Nanobody designs against bacterial 6,7-dimethyl-8-ribityllumazine synthase

Target sequence: MILIVAAQFDKSGNDVIEGLIASAIIVLESHKMSYKLVRVPGAVEIPIAVQRCVYADPKIDAVIALGCVIKGESDHYELVTQSVTQGLTALALKLDLPVVQGVLACHNAGQATDRISLGDEFAQTALALLETLPPRTR

Starting nanobody, numbered sequentially along the chain: QVQLQESGGGLVQAGGSLRLSCAASGTISMQLYVGWYRQAPGKERELVAGITEENRIIYADSVKSRFTISRDNAKNTVYLQMNSLKPEDTAVYYCAAVDPKKNLTLYWGQGTQVTVSS

Here is the predicted structure of the unmutated complex.
């Protein structure tokens, strides 16, 4: 089973995140892969949600993290993208479990819009890792 | 309950055009994420074009500038206009719709065959 953890932004990128979810689900369903969706308020909350869900459900074999962070006038963009990337990398190794990092880091809304279909590629990556890597020893 | 129906497939010569339609039965609005996918014999199903709830449009590189996706809310239908067709476009074409903000219900059509002869 694949866990999808998706951040929700009401102010910007909302349509992008929903498109990432939709395009990923379509791929997983077409490969008859079971999945579960968990929503969190922001990208910063993704790592803790991944940890809690994986601890609670031993059927989770891989994670897809979905989000969209658009650069503003502040340094909040760099802080959020670094925090999420580092947290997810650490969790993947700690949990011995593939975590596909589908949190888009964009300079503007146009870049985010152009990348909505990447949810397809993120789902394909998760499926490929499950096929290629040896079974988890746990 | 809700089913998607594709129509407009068929046999066409290279350079020709077809228009595919995807309509929902029942009361479900097509104001959703809608994607056109295709599967050629022996190949994986691939995204061709997508349209979001807010009408943001995405194309696969292989069909960019040749295909056009659109939505007509009055007819509750999503279209794929396919121009300058090539033999490589030969596939079964499927539409899929997802409401990611609600129950994440995924709807698939049964597929329509598109065959492009040289």
């Amino acid at each position: 089973m694949i866990l999808i953890v998706a951040a929700q932004f009401d102010k910007s990128g909302n349509d992008v995140i929903e498109g990432l979810i939709a395009s990923a689900i379509i791929v997983l369903e077409s490969h008859k892969m079971s999945y579960k969706l968990v929503r969190v308020p922001g990208a910063v909350e993704i790592p803790i949600a991944v940890q809690r869900c994986v601890y609670a459900d031993p059927k989770i074999d891989a994670v897809i993290a979905l989000g969209c962070v658009i650069k503003g006038e502040s340094d909040h963009y760099e802080l959020v993208t670094q925090s999420v990337t580092q947290g997810l990398t650490a969790l993947a190794l700690k949990l011995d479990l593939p975590v596909v990092q589908g949190v888009l880091a964009c300079h503007n809304a146009g870049q985010a819009t152009d990348r909505i279909s990447l949810g397809d590629e993120f789902a394909q990556t998760a499926l490929a890792l499950l096929e290629t890597l040896p079974p988890r020893t746990r | 309950q809700v089913q998607l129906q594709e129509s407009g497939g068929g046999l066409v010569q290279a350079g020709g055009s077809l228009r595919l339609s995807c309509a929902a039965s029942g009361t479900i609005s097509m104001q959703l994420y809608v994607g056109w996918y295709r599967q050629a014999p022996g190949k994986e199903r691939e995204l061709v074009a997508g349209i979001t709830e807010e009408n943001r449009i995405i194309y696969a590189d292989s069909v960019k500038s040749r295909f056009t996706i659109s939505r007509d809310n009055a007819k509750n239908t999503v279209y794929l206009q396919m121009n300058s067709l090539k033999p490589e476009d030969t596939a079964v074409y499927y539409c899929a719709a997802v409401d990611p903000k609600k129950n994440l219900t995924l709807y698939w059509g049964q597929g329509t065959q598109v065959t492009v002869s040289s």

None of these nanobodies has been made or assayed, so every structure and binding effect is a prediction.

Design 1. T52N with L104Y is predicted to bind worse than the parent, here the starting nanobody. The parent's Thr52, in CDR2, hydrogen bonds to target Asp15 and touches Ile116, while its Leu104, in CDR3, rests against target Ile25 and Leu37. The edits remove a methyl group at one site and add a ring at the other, but the variant has no reliable pose to show which matters.

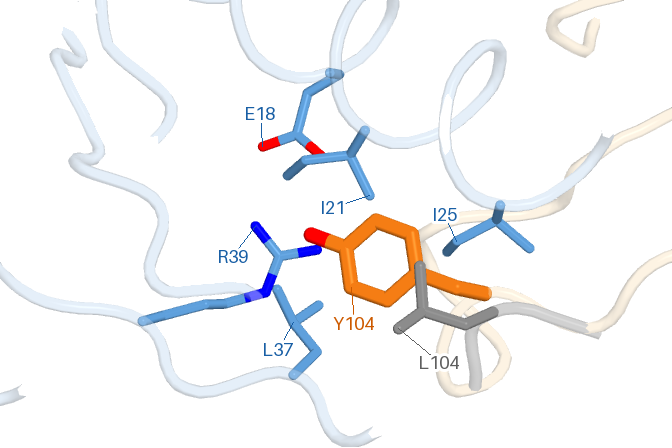
L104Y overlaid on the parent's pose near target Ile21, Ile25 and Leu37, with the old side chain gray, the new one orange and target residues blue. Dashes in these pictures mark polar contacts in a single prediction; only those that persist from model to model count as bonds in the text.

Design 2. The pair A96F and L106F is also predicted to bind worse. Both CDR3 residues meet target Ile26 in the parent, and Leu106 also reaches target Glu29. Two phenyl rings may crowd this stretch of helix, though the new contacts are uncertain and neither edit is isolated.

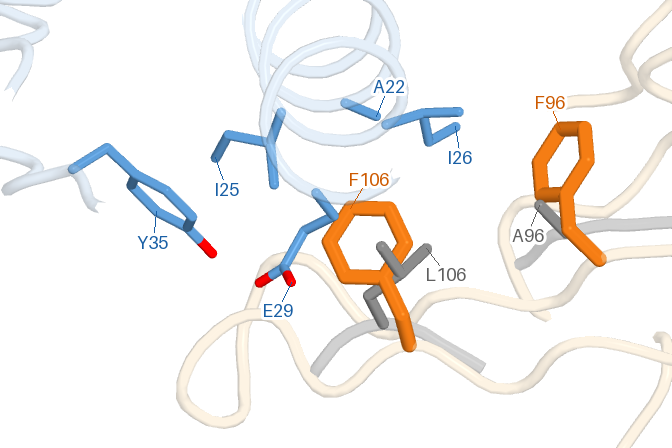
A96F and L106F near target Ile25, Ile26 and Glu29.

Design 3. With I58D, predicted binding is worse. The parent's Ile58, in CDR2, makes a nonpolar contact with Ile116 in a target loop. Aspartate is shorter and charged, and in this setting it may not find polar partners to repay that loss. No dependable pose emerges to check the idea.

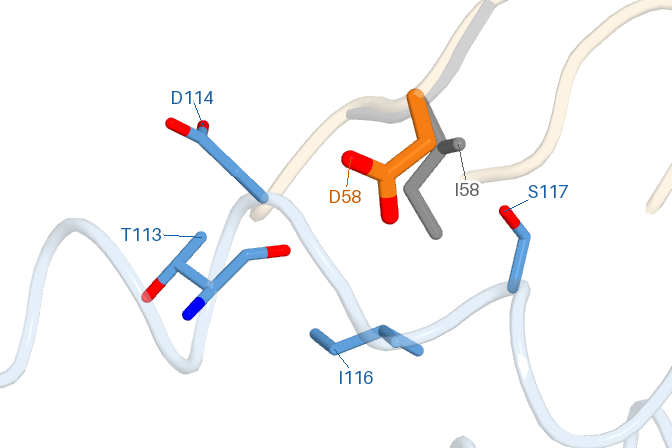
I58D superimposed on the parent's pose beside target Ile116 and Ser117.

Design 4. T52R, on its own, is predicted to bind worse. Arginine could in principle pair with target Asp15, but the model cannot place the variant with confidence. The compact Thr52 serves both Asp15 and Ile116, a fit that a long side chain probably cannot reproduce.

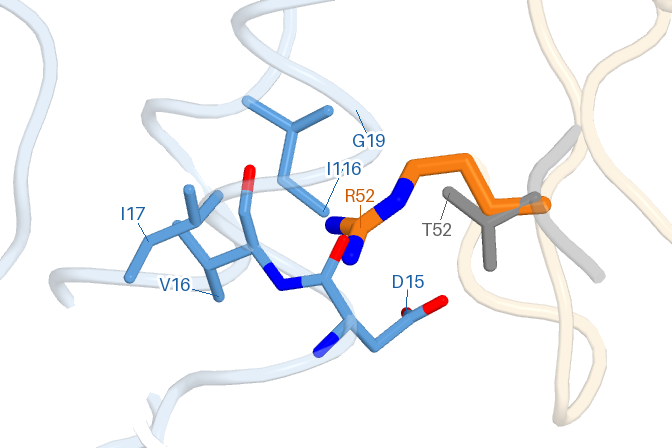
T52R overlaid on the parent's pose near target Asp15, Gly19 and Ile116.

Design 5. Y33H and R56Q together give a design predicted to bind worse. In CDR1, the parent's Tyr33 lies across target Gly19, Ala22 and Ile26. In CDR2, Arg56 forms a salt bridge with target Asp15, hydrogen bonds to Thr113 and touches Ile116. The edits shrink the ring and remove the charge, but their separate effects are unknown and the pose is unresolved.

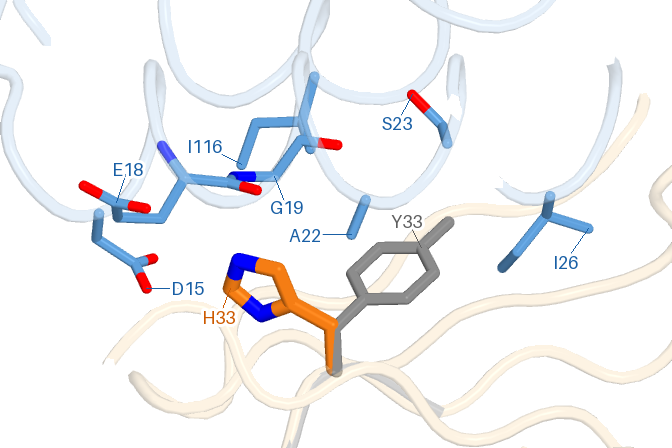
Y33H set onto the parent's pose near target Gly19, Ala22 and Ile26.

Design 6. E53R is predicted to bind worse. The parent's Glu53, in CDR2, sits close to the like charge of target Asp15, so reversing the charge looks favorable on paper. The variant has no trustworthy pose, and the contacts do not explain the loss.

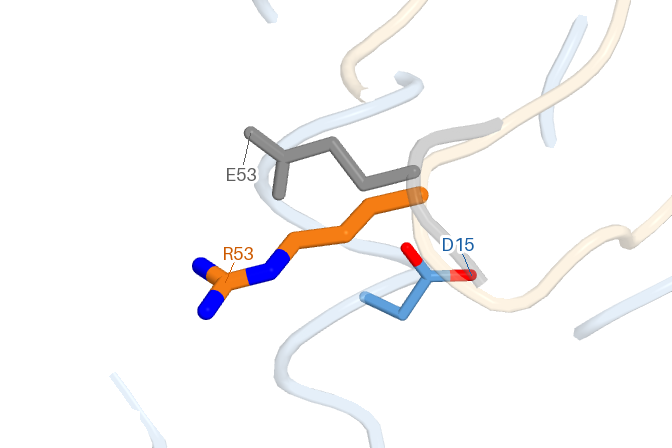
E53R overlaid on the parent's pose beside target Asp15.

Design 7. Pairing Y33H with L104V again makes predicted binding worse. Histidine offers the target helix less surface than Tyr33 does, and valine has less reach than Leu104 toward target Ile25 and Leu37. Either could loosen the nonpolar contact, although the binding mode is unclear.

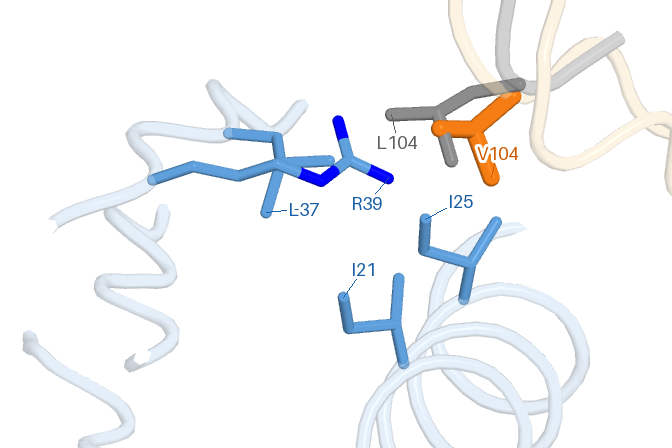
L104V near target Ile21, Ile25 and Leu37.

Design 8. For T52D with V98T, the prediction is worse binding. Aspartate puts a negative charge where Thr52 hydrogen bonded to target Asp15. Threonine puts a hydroxyl where Val98, in CDR3, met the nonpolar target residues Ala22 and Ile26. Both are plausible costs, but no firm pose confirms either.

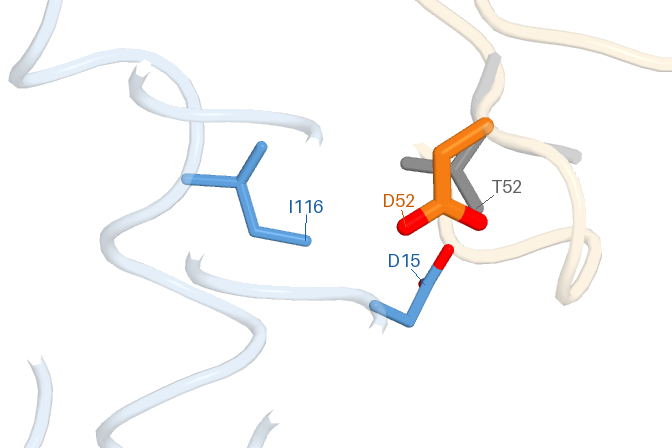
T52D superimposed on the parent's pose near target Asp15 and Ile116.

Design 9. R56N with P100L is predicted to bind better, and becomes the parent. Asn56 trades the salt bridge to target Asp15 for a hydrogen bond and still touches Thr113 and Ile116, though the hydrogen bond to Thr113 is gone. In CDR3, Leu100 keeps proline's contacts with target Glu18 and Ile21 but loses its backbone hydrogen bond to target Arg39. Leucine may cover the helix more fully, but the contacts do not clearly explain the gain, and neither edit can take sole credit.

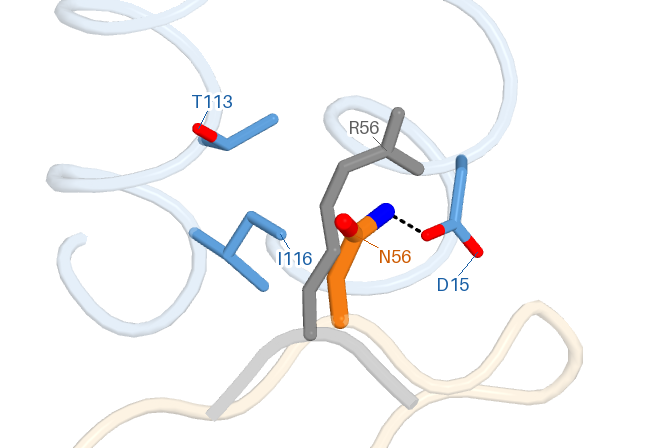
R56N beside target Asp15, Thr113 and Ile116.

Design 10. Y33R with E54A is predicted to bind far worse than the new parent. Arginine brings a charge to the largely nonpolar surface under Tyr33. Alanine removes Glu54, a CDR2 residue that touches target Asp15 despite their like charges. Loss of the ring is a likely cause, but the edits come together and the pose is uncertain.

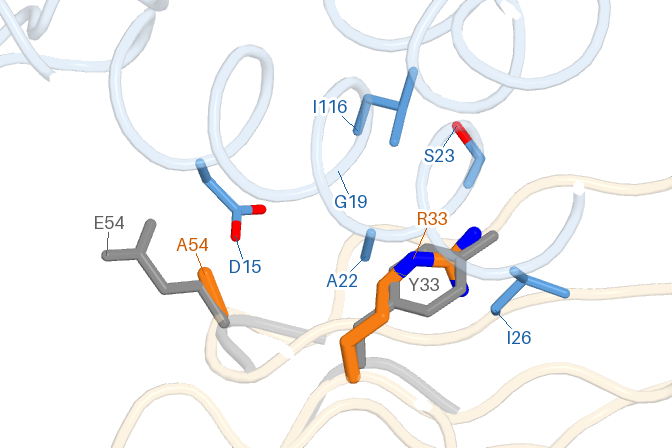
Y33R and E54A overlaid on the parent's pose near target Asp15, Ala22 and Ile26.

Design 11. Y33V combined with E54K is predicted to bind worse. Val33 keeps the contact with target Ala22 but no longer reaches Gly19 or Ile26. Lys54 removes the like-charge pairing and hydrogen bonds to the backbone of target Gly13, while its own backbone bonds to Asp15. Binder Asn56 exchanges target Ile116 for Asn14, and binder Leu104 picks up target Tyr35. These gains apparently fail to offset the lost coverage of the helix.

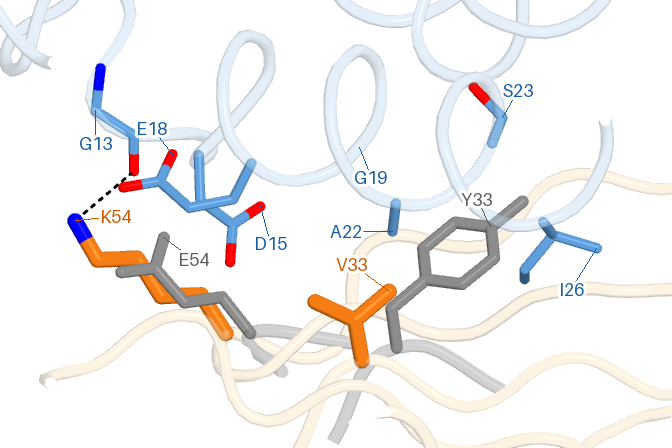
Y33V and E54K near target Gly13, Asp15, Ala22 and Ile26.

Design 12. With Y33I alone, predicted binding is far worse. No convincing pose remains, even though isoleucine is hydrophobic. This isolates position 33 and suggests that spanning target Gly19, Ala22 and Ile26 takes the length and flat face of tyrosine.

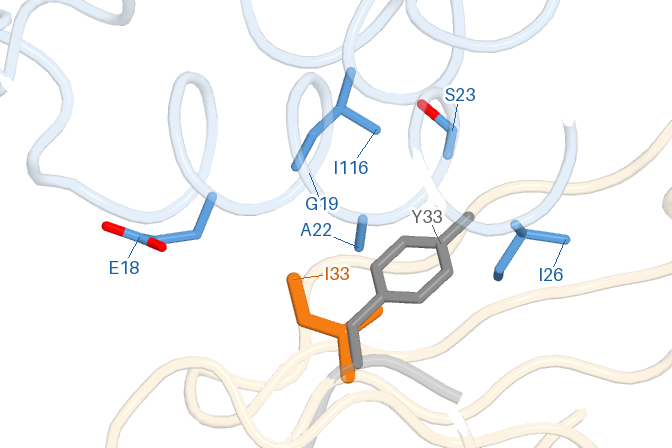
Y33I near target Gly19, Ala22 and Ile26.

Design 13. L100F with L106P is predicted to bind far worse. Phenylalanine adds bulk where Leu100 meets target Glu18 and Ile21. Proline removes a backbone NH and may distort CDR3 where Leu106 meets target Ile26 and Glu29. The model settles on no clear arrangement, so either edit could be responsible.

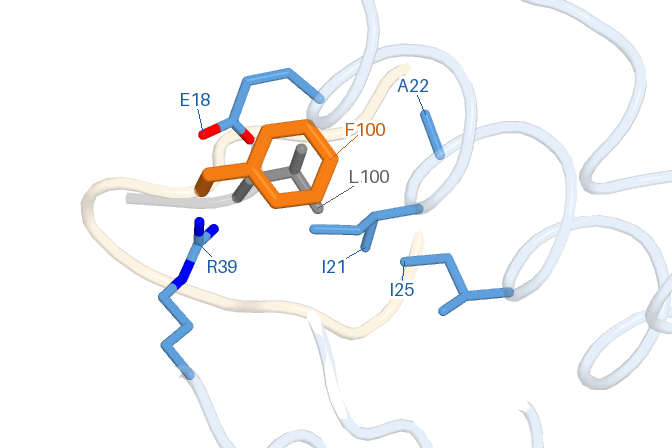
L100F near target Glu18, Ile21 and Ala22.

Design 14. I58D, now in the background of Asn56 and Leu100, is predicted to bind far better and is carried forward. Ile58 only touched target Ile116 and Ser117, whereas Asp58 keeps those contacts and hydrogen bonds to the backbone of both, as well as to the Ser117 side chain. A carboxylate suits the exposed NH and hydroxyl groups of such a loop. Binder Tyr33 gains contact with target Ser23 and a hydrogen bond to Ser117, and framework Leu47 reaches target Asp120, while binder Asn56 lets go of Ile116. The same edit lost in design 3, so its value seems to depend on the earlier edits. Perhaps the neighboring Arg56 competed for the carboxylate or held the loop differently.

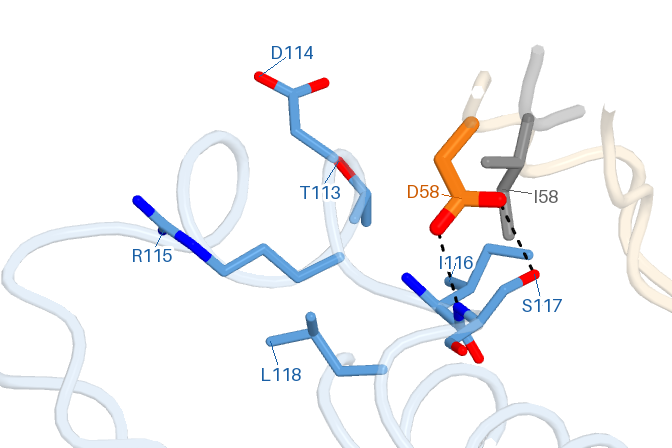
I58D beside target Arg115, Ile116, Ser117 and Leu118.

Design 15. Y33L with L106R is predicted to bind far worse than this parent. Tyr33 now links the target helix at Gly19, Ala22, Ser23 and Ile26 to the loop at Ile116 and Ser117, and leucine cannot supply its hydrogen bond. Arg106 could pair with target Glu29, but it also brings a charge next to Ile26. With the pose in doubt, the two effects cannot be separated.

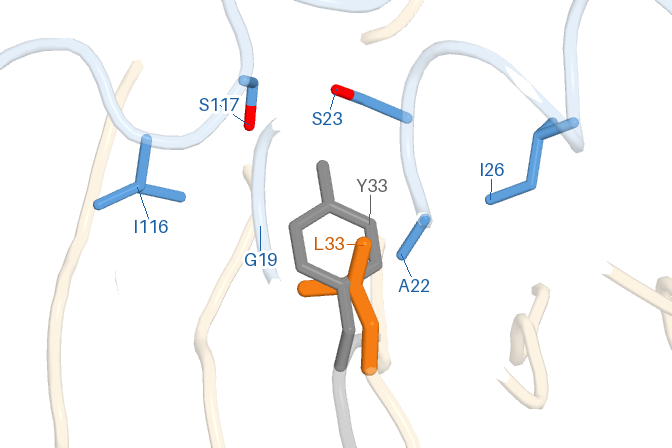
Y33L set onto the parent's pose near target Ala22, Ile26 and Ser117.

Design 16. The prediction for T52K with L100I is far worse binding. Lysine, like arginine earlier, may be too long for the site of Thr52 between target Asp15 and Ile116. Isoleucine branches closer to the backbone than Leu100, which here touches target Glu18, Ile21 and Ala22. The new contacts are undetermined, so neither edit can be singled out.

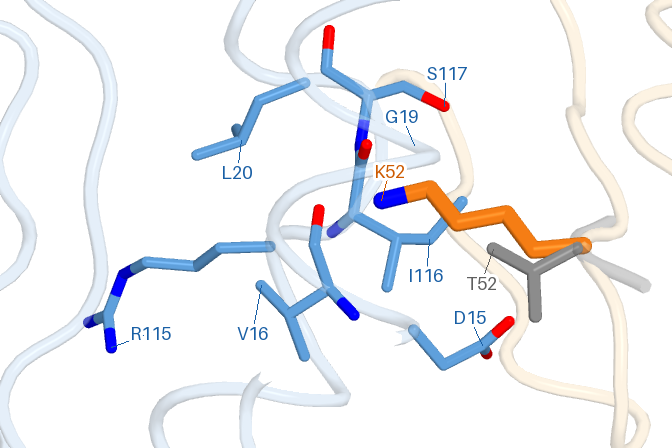
T52K overlaid on the parent's pose near target Asp15, Gly19 and Ile116.

Design 17. L106V is predicted to bind better, and the edit is kept. Val106 touches target Ile26 and Glu29 just as leucine did, and the gains appear nearby. Binder Leu104 adds contact and a backbone hydrogen bond with target Tyr35, and framework Trp108 hydrogen bonds to target Glu29. The smaller side chain probably lets this end of CDR3 settle closer to the target.

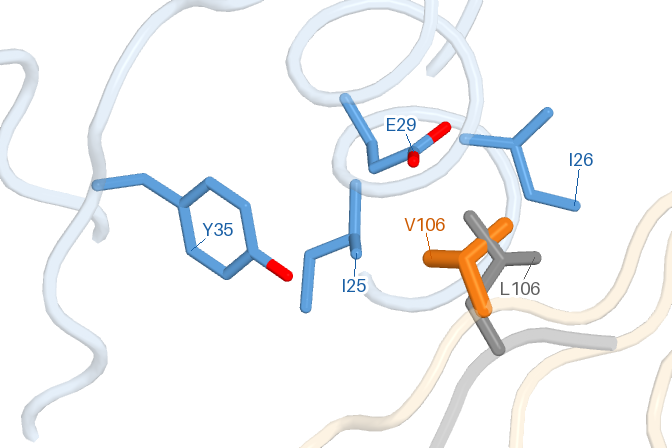
L106V near target Ile26, Glu29 and Tyr35.

Design 18. V98E is predicted to bind far worse. The parent's Val98 sits against target Ala22 and Ile26, where a carboxylate would probably be buried without a partner. The variant yields no credible pose, but the result agrees with the loss in design 8, which also made this position polar.

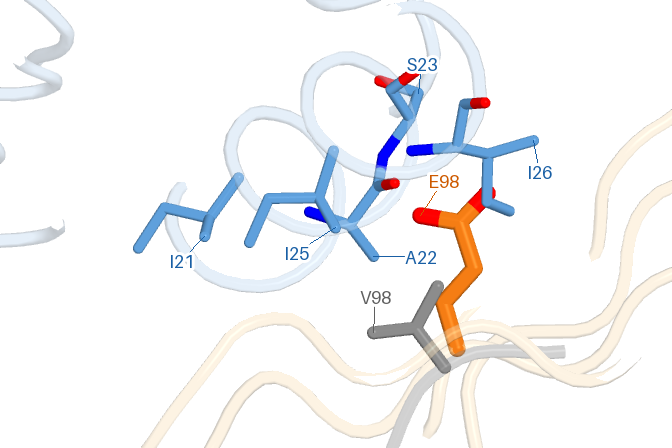
V98E near target Ala22, Ile25 and Ile26.

The best overall is design 17, which carries R56N, I58D, P100L and L106V. It has a confidently modelled interface and is predicted to bind far better than the starting nanobody.

Final sequence: QVQLQESGGGLVQAGGSLRLSCAASGTISMQLYVGWYRQAPGKERELVAGITEENNIDYADSVKSRFTISRDNAKNTVYLQMNSLKPEDTAVYYCAAVDLKKNLTVYWGQGTQVTVSS

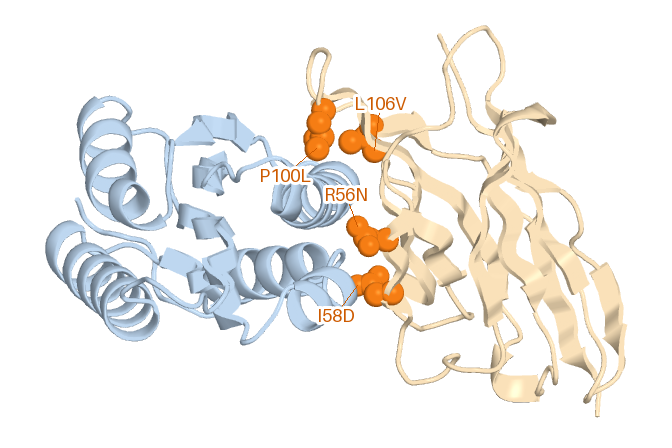
The final complex, with the target pale blue, the binder pale orange and the side chains that differ from the start as orange spheres.

The predictions favor a binder that covers the target helix from Glu18 to Glu29 with nonpolar side chains of closely matched size. Binder Tyr33 is central, lying across the helix and hydrogen bonding to target Ser117, and every design that replaces it does worse. Small residues (Ala96, Val98 and Val106) join framework Tyr37 and Trp108 around target Ile26. Binder Leu100 covers target Ile21, and Leu104 extends the contact to Ile25, Tyr35 and Leu37.

In CDR2, the predictions favor short polar side chains: Thr52 and Asn56 to hydrogen bond with target Asp15, and Asp58 to engage the target loop at Ile116 and Ser117. That aspartate helps only in the background containing Asn56 and Leu100.

The predictions argue against a charge at binder position 98, and against arginine at 52 or 53 despite the nearby target Asp15. Phenylalanine or tyrosine at 96, 100, 104 or 106, and proline at 106, also look best avoided, though these appear only in paired edits.